The binder covered a patch on a DUF6129 domain-containing protein from a Rhodocyclaceae bacterium, made up of an acidic helical turn, a pair of prolines, some largely hydrophobic strand surface and a leucine-bearing loop.

The target sequence, which may be one domain of that protein: MIAIDLARALARRFAGAADGPSCLAAFRAEYPLLRFYGCSEDDIPPRLSPWVAVEGVAVYLVDASAHCLSLTGDPESACGLVFAIEAGD

The starting binder, a 124-residue nanobody: EVQLVESGGGVVQPGGSLRLSCAASGFTFRYSAMYWYRQAAGIERELIASIFLNILIDYADSVKGRFTISRDNSENTMYLQMNSLRAEDTGLYYCVKHDNPFSPNLDNEADLHWGQGTLVTVSS

Computed backbone of the complex, before any changes:
């Protein structure tokens, strides 16, 4: 289970980070049971709505229950987060 | 129409390397969840690697650390780099696409699209 307020807090940190990969590494150290990923919002299918969005960062839930990683709408079953940055011009 | 064409299989000695390719067409490649499966004779198919969004990557324990999945969205091609090959890696390797990347049911064969397979033989 992932709390929505945690997702918002981490999204704000990610939005303010100078270096996305280092920020994700910090998240992994703080929450070792969760998985963390970053990408461009351009890589996300257009019909897919984020779970939350803060400061130009869209957050999506990750599920690993089927021996593969996928996106889910259910925070109870989620095992991680994707932080998608709004594509800049 | 979805088409998946594997290549790069062959015969190698233990400890060797191969790079498999999967050329894809008939769908929006960059948004699709893609998989590598393998099947040895007389054994059920094994999911060995998955990739979604170039960032959601997972491996079976049997190949972790030796195999690397990747994709090139500009070429509509998925790859599997296989290093430190072992006899038990011998089998037919399939490129697979799932119709629905949201909470996929990999047990439901109707949602999966399979290539024809490329044969990898690891023998001394």
């Amino acid at each position: 289970m992932i709390a929505i307020d945690l997702a918002r807090a981490l999204a704000r940190r990610f939005a303010g980070a100078a270096d996305g990969p280092s920020c994700l590494a910090a998240f992994r150290a703080e929450y070792p049971l969760l998985r963390f990923y970053g990408c461009s919002e351009d890589d996300i299918p257009p019909r897919l709505s984020p779970w939350v969005a803060v400061e130009g960062v869209a957050v999506y839930l990750v599920d690993a229950s089927a021996h593969c990683l996928s996106l889910t709408g259910d925070p109870e079953s989620a095992c991680g987060l994707v932080f998608a940055i709004e594509a800049g011009d | 129409e979805v088409q998946l064409v594997e290549s790069g299989g062959g015969v190698v000695q233990p400890g060797g390397s191969l790079r498999l390719s999967c050329a894809a067409s008939g769908f929006t490649f960059r948004y699709s969840a893609m998989y590598w499966y393998r099947q040895a004779a007389g054994i059920e198919r094994e999911l060995i690697a998955s990739i979604f969004l170039n960032i959601l990557i997972d491996y079976a324990d049997s190949v972790k650390g030796r195999f690397t999945i990747s994709r090139d969205n500009s070429e509509n091609t998925m790859y599997l780099q296989m290093n430190s090959l072992r006899a038990e890696d011998t089998g037919l390797y399939y490129c697979v696409k799932h119709d629905n990347p949201f909470s996929p049911n990999l047990d439901n064969e109707a949602d999966l699209h399979w290539g024809q397979g490329t044969l990898v033989t690891v023998s001394s």

All structures and outcomes here were predicted by a structural model, and none was measured. Numbering runs sequentially along each chain and follows no antibody scheme.

At the start, Arg30 in the binder's CDR1 formed a salt bridge with target Asp43, Tyr31 lay along the target from Asp43 to Pro46, and Tyr35 met target Cys68. CDR2 supplied a hydrophobic cluster of Phe52, Leu53, Ile55 and Leu56, while CDR3 followed the target loop around Leu71. Each candidate was made from the best design so far, which I'll call the template. Replacements are always in the binder, and the residues they touch are the target's.

The first candidate combined A33L in CDR1, I55V in CDR2 and P104E in CDR3. Ala33 had no steady contact, Ile55 rested on Tyr37, Cys39 and Val82, and Pro104 sat against Ser70. The predicted verdict was a gain, and this became the template. Val55 kept only Tyr37, Leu33 grazed Cys68 and Leu69, and Glu104 just reached Leu71, Thr72 and Gly73. Binder Arg30 also settled against Asp42. These modest contacts did not clearly explain the improvement.

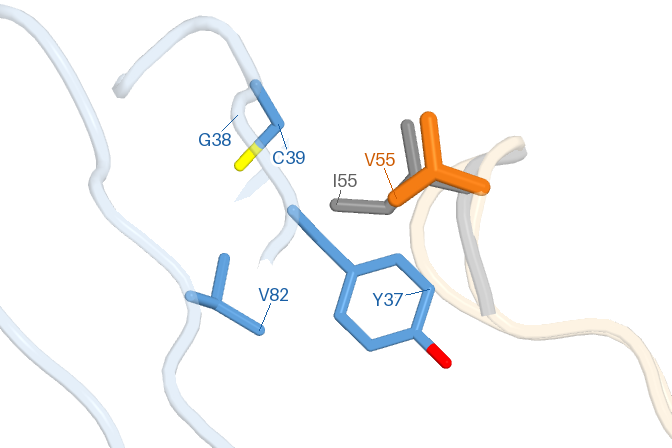
I55V beside target Tyr37, Cys39 and Val82, with the old side chain in gray, the new one in orange and the target's residues in blue. The close-ups each come from a single predicted structure, whose polar contacts are dashed; a bond that most other predictions lack is treated as absent in the text.

Next came V55D and S103T. Val55 had touched Tyr37, while Ser103 in CDR3 lay against Asp63 and shared a backbone hydrogen bond with Leu71. Swapping in the pair was predicted to leave a much weaker binder, with no reliable placement on the target. Burying a carboxylate against hydrophobic strand surface may have been costly, though threonine's extra methyl group could also have interfered.

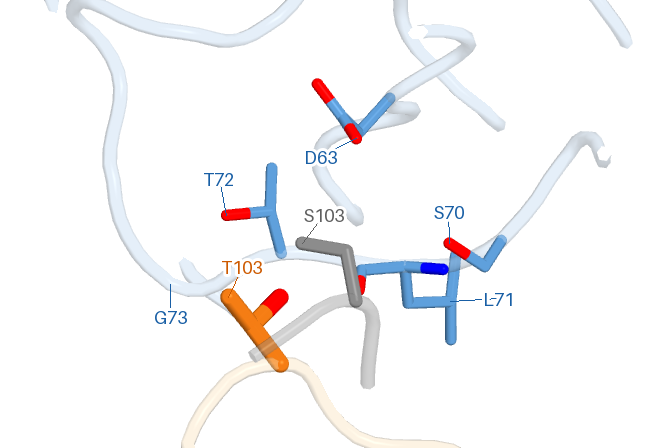
S103T, overlaid on the template's pose, near target Asp63, Ser70 and Leu71.

Y31H was paired with D58G in CDR2. Tyr31 had covered Asp43, Ile44, Pro45 and Pro46, and Asp58 had leaned on Cys68 and Leu69. The model flagged an expected affinity gain, and both replacements were kept. His31 held the same neighbors and added a hydrogen bond to the Asp42 backbone, while Gly58 only brushed His67. Elsewhere, binder Phe52 reached Pro45 and binder Glu104 bonded to the Gly73 backbone. Histidine plausibly suited this spot by offering both a flat ring and a well-placed donor, but its effect was not separated from that of removing Asp58.

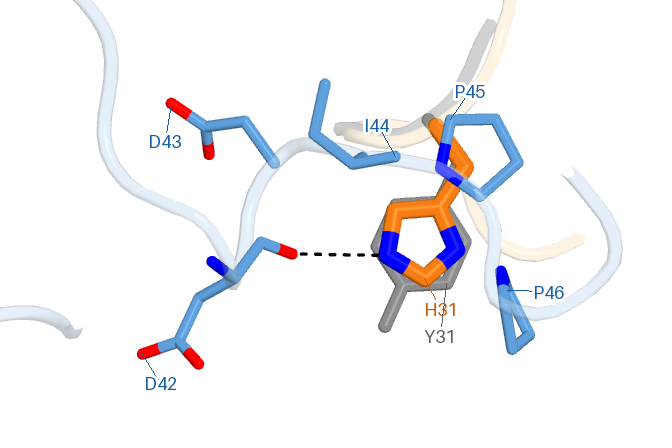
Y31H alongside the target stretch from Asp42 to Pro46.

G58Y and P101V followed. Gly58 had little more than a glancing contact with His67, and Pro101 in CDR3 made a backbone hydrogen bond with Leu71. Together they rendered the binder more potent in the prediction, giving a new template. Tyr58 lay against His67 and Cys68, and Val101 kept the backbone bond while adding contact with Pro45. The added packing probably outweighed two losses, binder Ser50's contact with Cys68 and binder Ser103's hydrogen bond to Asp63.

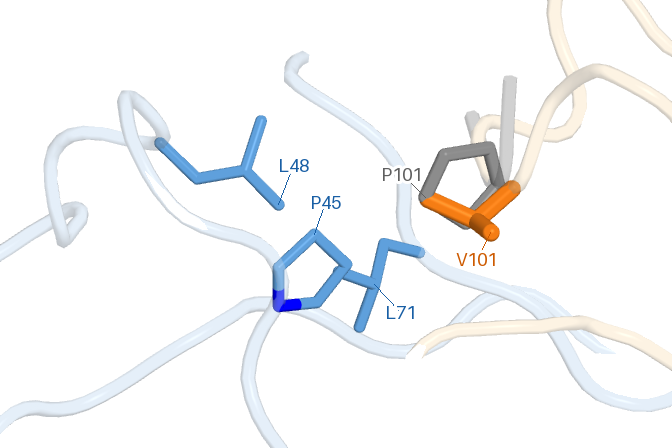
P101V with target Pro45, Leu48 and Leu71.

Another candidate carried H31N, L53R and E104Y. His31 by then bonded to the backbones of Asp42 and Ile44, Leu53 nestled against Asp43, Ile44 and Val82, and Glu104 hydrogen-bonded to Thr72 and the Gly73 backbone. According to the structural model, the trio sharply decreased binding. No dependable complex emerged, so I can only infer that a charge beside Ile44 and Val82, or the disturbance of two hydrogen-bonding sites, was responsible.

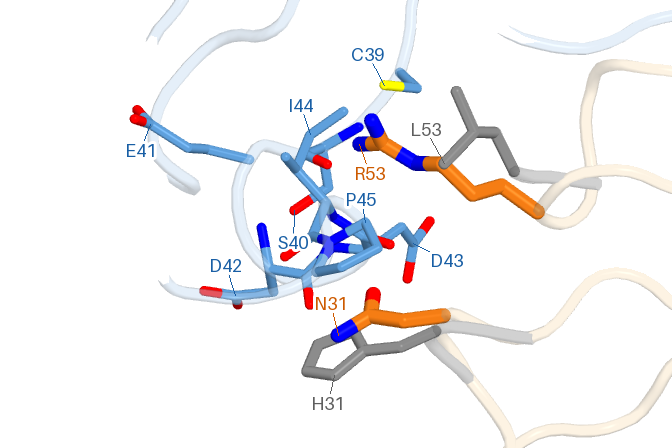
L53R and H31N, overlaid on the template's pose, along target Cys39 to Pro45.

L53Q came with S103W, changing the leucine that touched Asp43, Ile44 and Val82 and the serine beside Asp63 and Leu71. The computed verdict on this variant was strongly detrimental, and its binding geometry was uncertain. Glutamine would bring a polar amide to a greasy spot, and tryptophan might not fit where the two backbones ran close together.

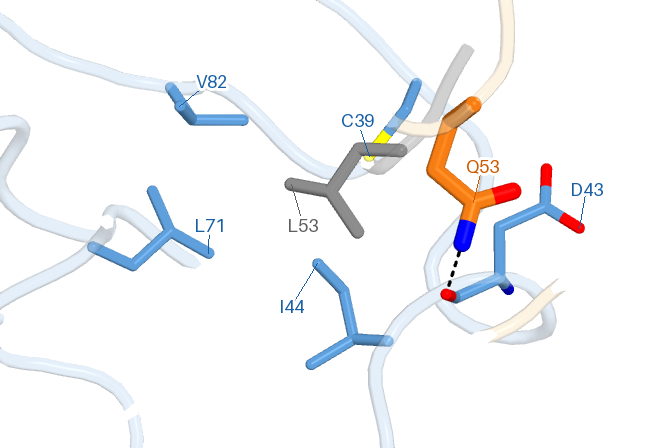
L53Q among target Asp43, Ile44, Leu71 and Val82.

Then H31M, S50G and Y58N were tried together. His31 had bonded to and covered the Asp42 to Pro46 stretch, Ser50 in CDR2 skimmed Cys68 and Leu69, and Tyr58 rested on His67 and Cys68. The verdict was a large predicted loss, without a trustworthy pose. Removing two contacting rings was a plausible cause, and glycine may also have loosened the base of CDR2.

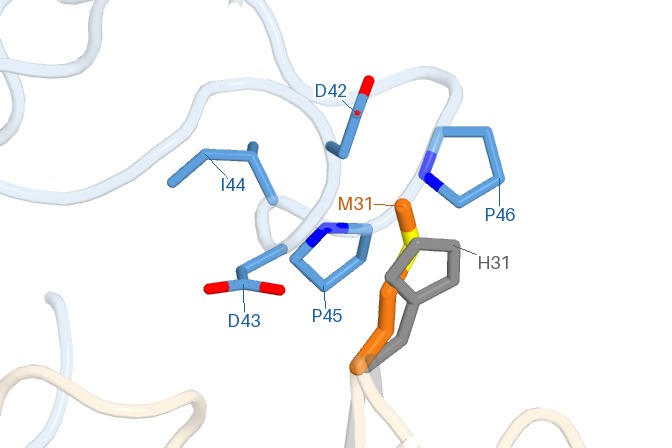
H31M, overlaid on the template's pose, next to target Asp42 to Pro46.

Y35D and S103M replaced the tyrosine lying on Cys68 and the serine that met Asp63 and Leu71. Swapping them in was expected to leave the binder far weaker. Met103 preserved both of serine's contacts, but Asp35 found no steady partner. Binder Tyr58 also lost Cys68 and binder Phe52 lost Pro45, although binder Leu33 and Ser50 gained contact with the target loop. That pattern pointed more toward the missing tyrosine than toward the methionine, without proving it.

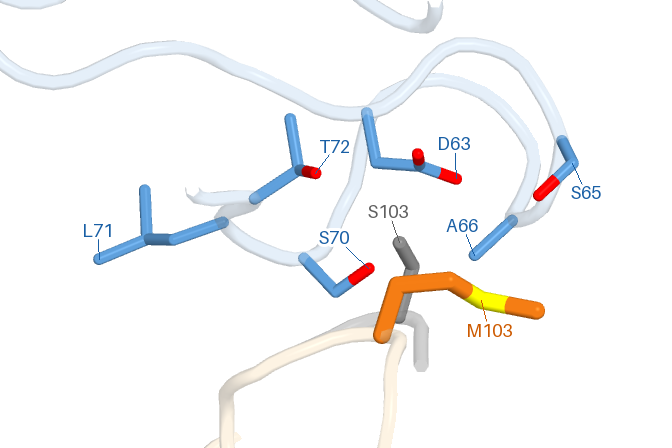
S103M near target Asp63, Ser70, Leu71 and Thr72.

Y58G, V101P and E104S restored two earlier residues and shortened the glutamate. Tyr58 had touched His67 and Cys68, Val101 had met Pro45 and Leu71, and Glu104 had bonded to Thr72 and Gly73. The flag here was a predicted affinity loss, so the template stood. Gly58 only grazed the loop, Pro101 kept the Leu71 backbone bond but not Pro45, and Ser104 made no lasting contact. The new residues apparently lacked the reach of those they replaced.

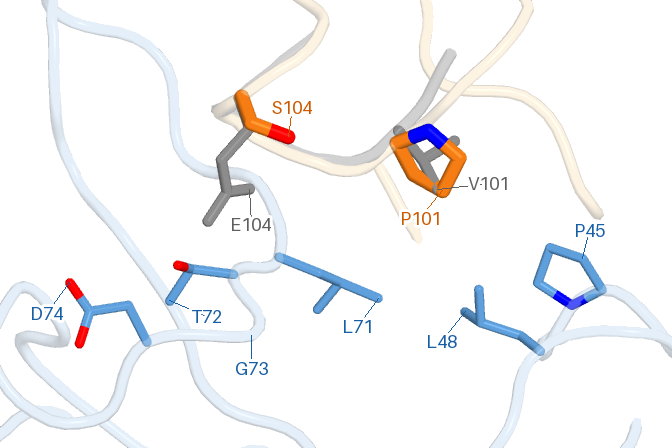
V101P and E104S with target Pro45, Leu48 and Leu71 to Asp74.

N54S in CDR2 was combined with F102L and S103A in CDR3. Asn54 had scarcely met Asp43, Phe102 sat on Leu48, Leu71 and Thr72, and Ser103 still adjoined Asp63 and Leu71. These replacements rendered the modelled binder more potent, and all were carried forward. Ser54 had no steady contact, while Leu102 and Ala103 kept their predecessors' partners. Binder Leu56 gained Ser70, and binder His31 lost its bond to Ile44. Smaller side chains may have let CDR3 sit more comfortably, but the contacts gave no clear explanation.

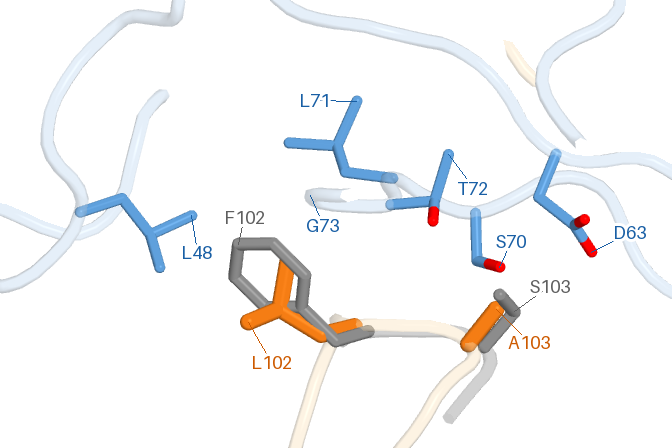
F102L and S103A beside target Leu48, Asp63, Leu71 and Thr72.

On that template, Y58I and E104G changed the ring against His67 and Cys68 and the glutamate bonded to Thr72 and Gly73. According to the model, they greatly decreased binding. Ile58 touched His67 and Leu69, and Gly104 held nothing steadily. Binder Leu56, Val101 and Leu102 lost Ser70, Pro45 and Thr72 respectively, suggesting that one or both old residues had helped seat the wider interface.

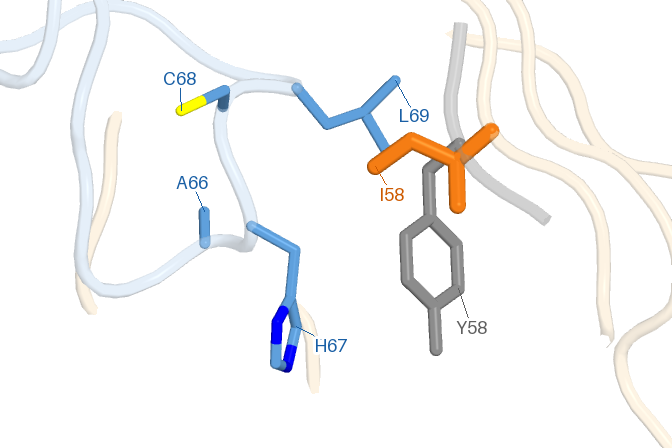
Y58I against target His67, Cys68 and Leu69.

L53W and L106H altered the leucine against Asp43, Ile44 and Val82 and a CDR3 leucine that lightly touched Cys68 and Ser70. The predicted verdict was heavily detrimental, and the model could not place the binder with confidence. Since Leu106 was peripheral, the likelier problem was an indole too bulky for the space at position 53.

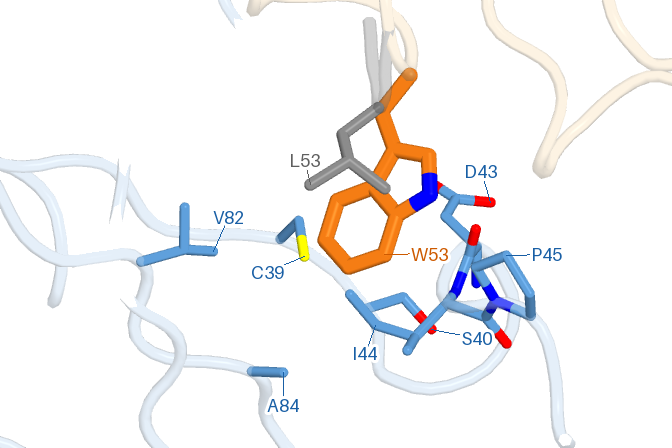
L53W, overlaid on the template's pose, among target Cys39, Asp43, Ile44 and Val82.

H31F and L56F introduced two phenyl rings. His31 had bonded to the Asp42 backbone and covered Asp43 to Pro46, while Leu56 fitted among Tyr37, Val62, Leu69, Ser70 and Val82. The computed verdict was a large loss, with no convincing bound arrangement. Phenylalanine cannot make histidine's side-chain hydrogen bonds, and at position 56 it may have overfilled the hollow.

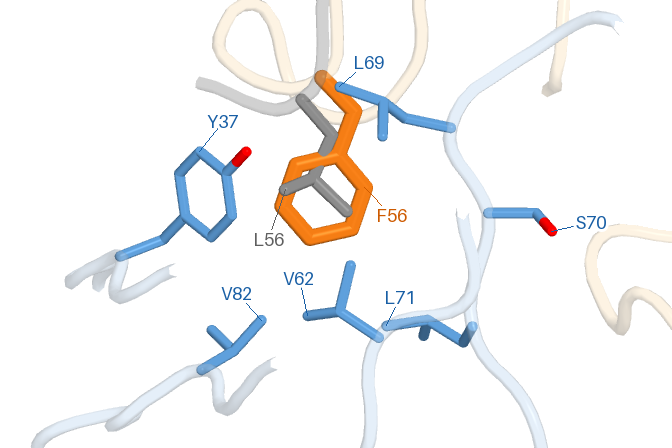
L56F surrounded by target Tyr37, Val62, Leu69, Ser70 and Val82.

Y58L and L102D changed the tyrosine on His67 and Cys68 and the leucine on Leu48, Leu71 and Thr72. Swapping these in was predicted to leave a weaker binder. Leu58 retained both partners, whereas Asp102 merely skimmed Ser70 and Leu71. The simplest reading was that a carboxylate made a poor partner for the two target leucines.

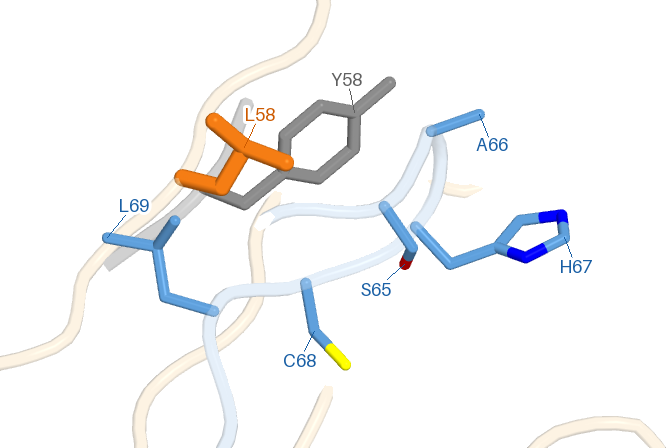
Y58L next to target His67, Cys68 and Leu69.

R30Y and L33I both fell in CDR1. Arg30 had lain against Asp42 and formed the salt bridge with Asp43, while Leu33 brushed Cys68 and Leu69. The model flagged a large expected affinity loss. Tyr30 hardly reached Asp43, although Ile33 picked up Ser70 and binder His31 regained its bond to the Ile44 backbone. Losing the charge pair at the acidic turn probably outweighed those additions.

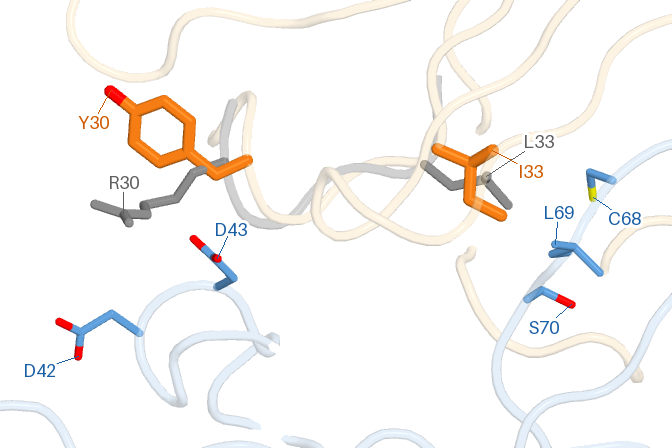
R30Y and L33I with target Asp42, Asp43 and Cys68 to Ser70.

F52H, L53R and L106Q replaced the phenylalanine spanning Pro45 and Leu71, the leucine on Asp43, Ile44 and Val82, and the leucine grazing Cys68 and Ser70. They rendered the binder far less potent in the prediction, and no credible pose was found. Making the hydrophobic CDR2 cluster more polar was the likely cause, even with target Asp43 nearby as a potential partner for arginine.

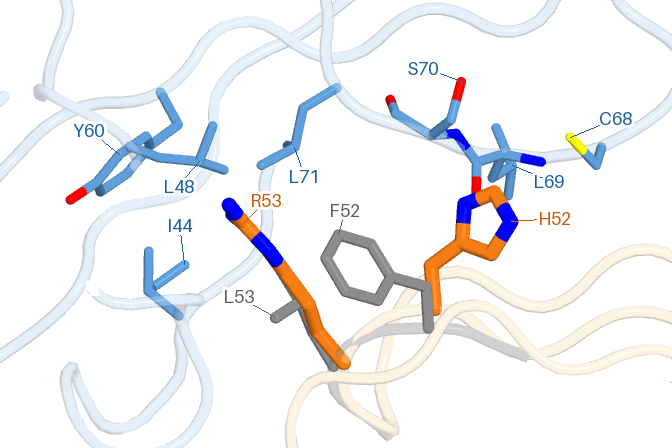
L53R and F52H, overlaid on the template's pose, near target Ile44, Leu48, Leu69 and Leu71.

H31I and F52V exchanged two rings for branched side chains. His31 had engaged Asp42 to Pro46, and Phe52 had bridged Pro45 and Leu71. According to the structural model, binding decreased sharply. Ile31 kept Asp43, Ile44 and Pro45 but lost Pro46 and the Asp42 hydrogen bond. Val52 only brushed Leu69 and Ser70, and binder Leu53's new contact with Leu71 apparently could not compensate.

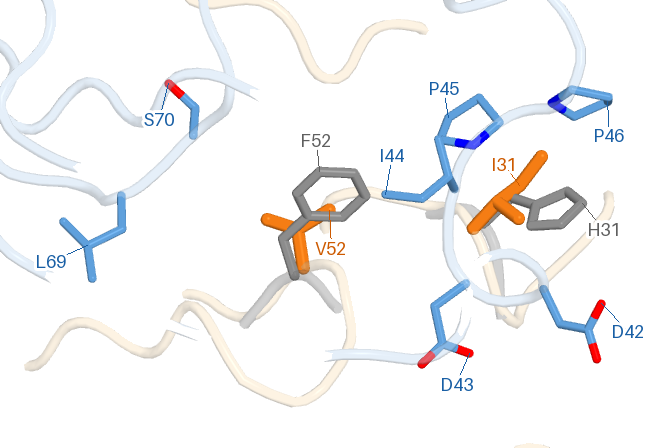
H31I and F52V with target Asp42 to Pro46, Leu69 and Ser70.

The best design overall was therefore the template that took in N54S, F102L and S103A, on top of Y31H, A33L, I55V, D58Y, P101V and P104E relative to the start. It was predicted to bind far better than the starting nanobody, with a confidently modelled interface.

Its sequence: EVQLVESGGGVVQPGGSLRLSCAASGFTFRHSLMYWYRQAAGIERELIASIFLSVLIYYADSVKGRFTISRDNSENTMYLQMNSLRAEDTGLYYCVKHDNVLAENLDNEADLHWGQGTLVTVSS

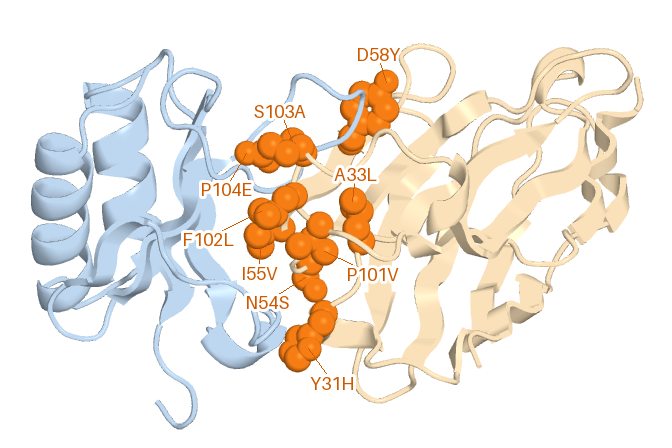
The whole final complex, with the target in pale blue, the binder in pale orange and the side chains that differ from the start as orange spheres.

Because replacements always came in groups, the preferences at single positions remain inferences. At the target's acidic turn, the predictions favored a positive charge at binder position 30 and a compact hydrogen-bonding ring, histidine, at 31. Across the hydrophobic center they favored binder Phe52 with moderately sized aliphatic residues at 53, 55 and 56. Around target His67 and Cys68, the preferred binder residues were Tyr35 and Tyr58, alongside framework Leu47. In CDR3, the favored Val101, Leu102 and Ala103 gave nonpolar packing and backbone hydrogen bonds to target Leu71, while Glu104 reached target Thr72 and Gly73.

The predictions went against candidates that put polar or oversized side chains into the hydrophobic CDR2 cluster, aspartate at 35 or 102, or anything larger than serine at 103. They also went against those that gave up Arg30, shortened Glu104, or removed the rings at 31, 52 and 58.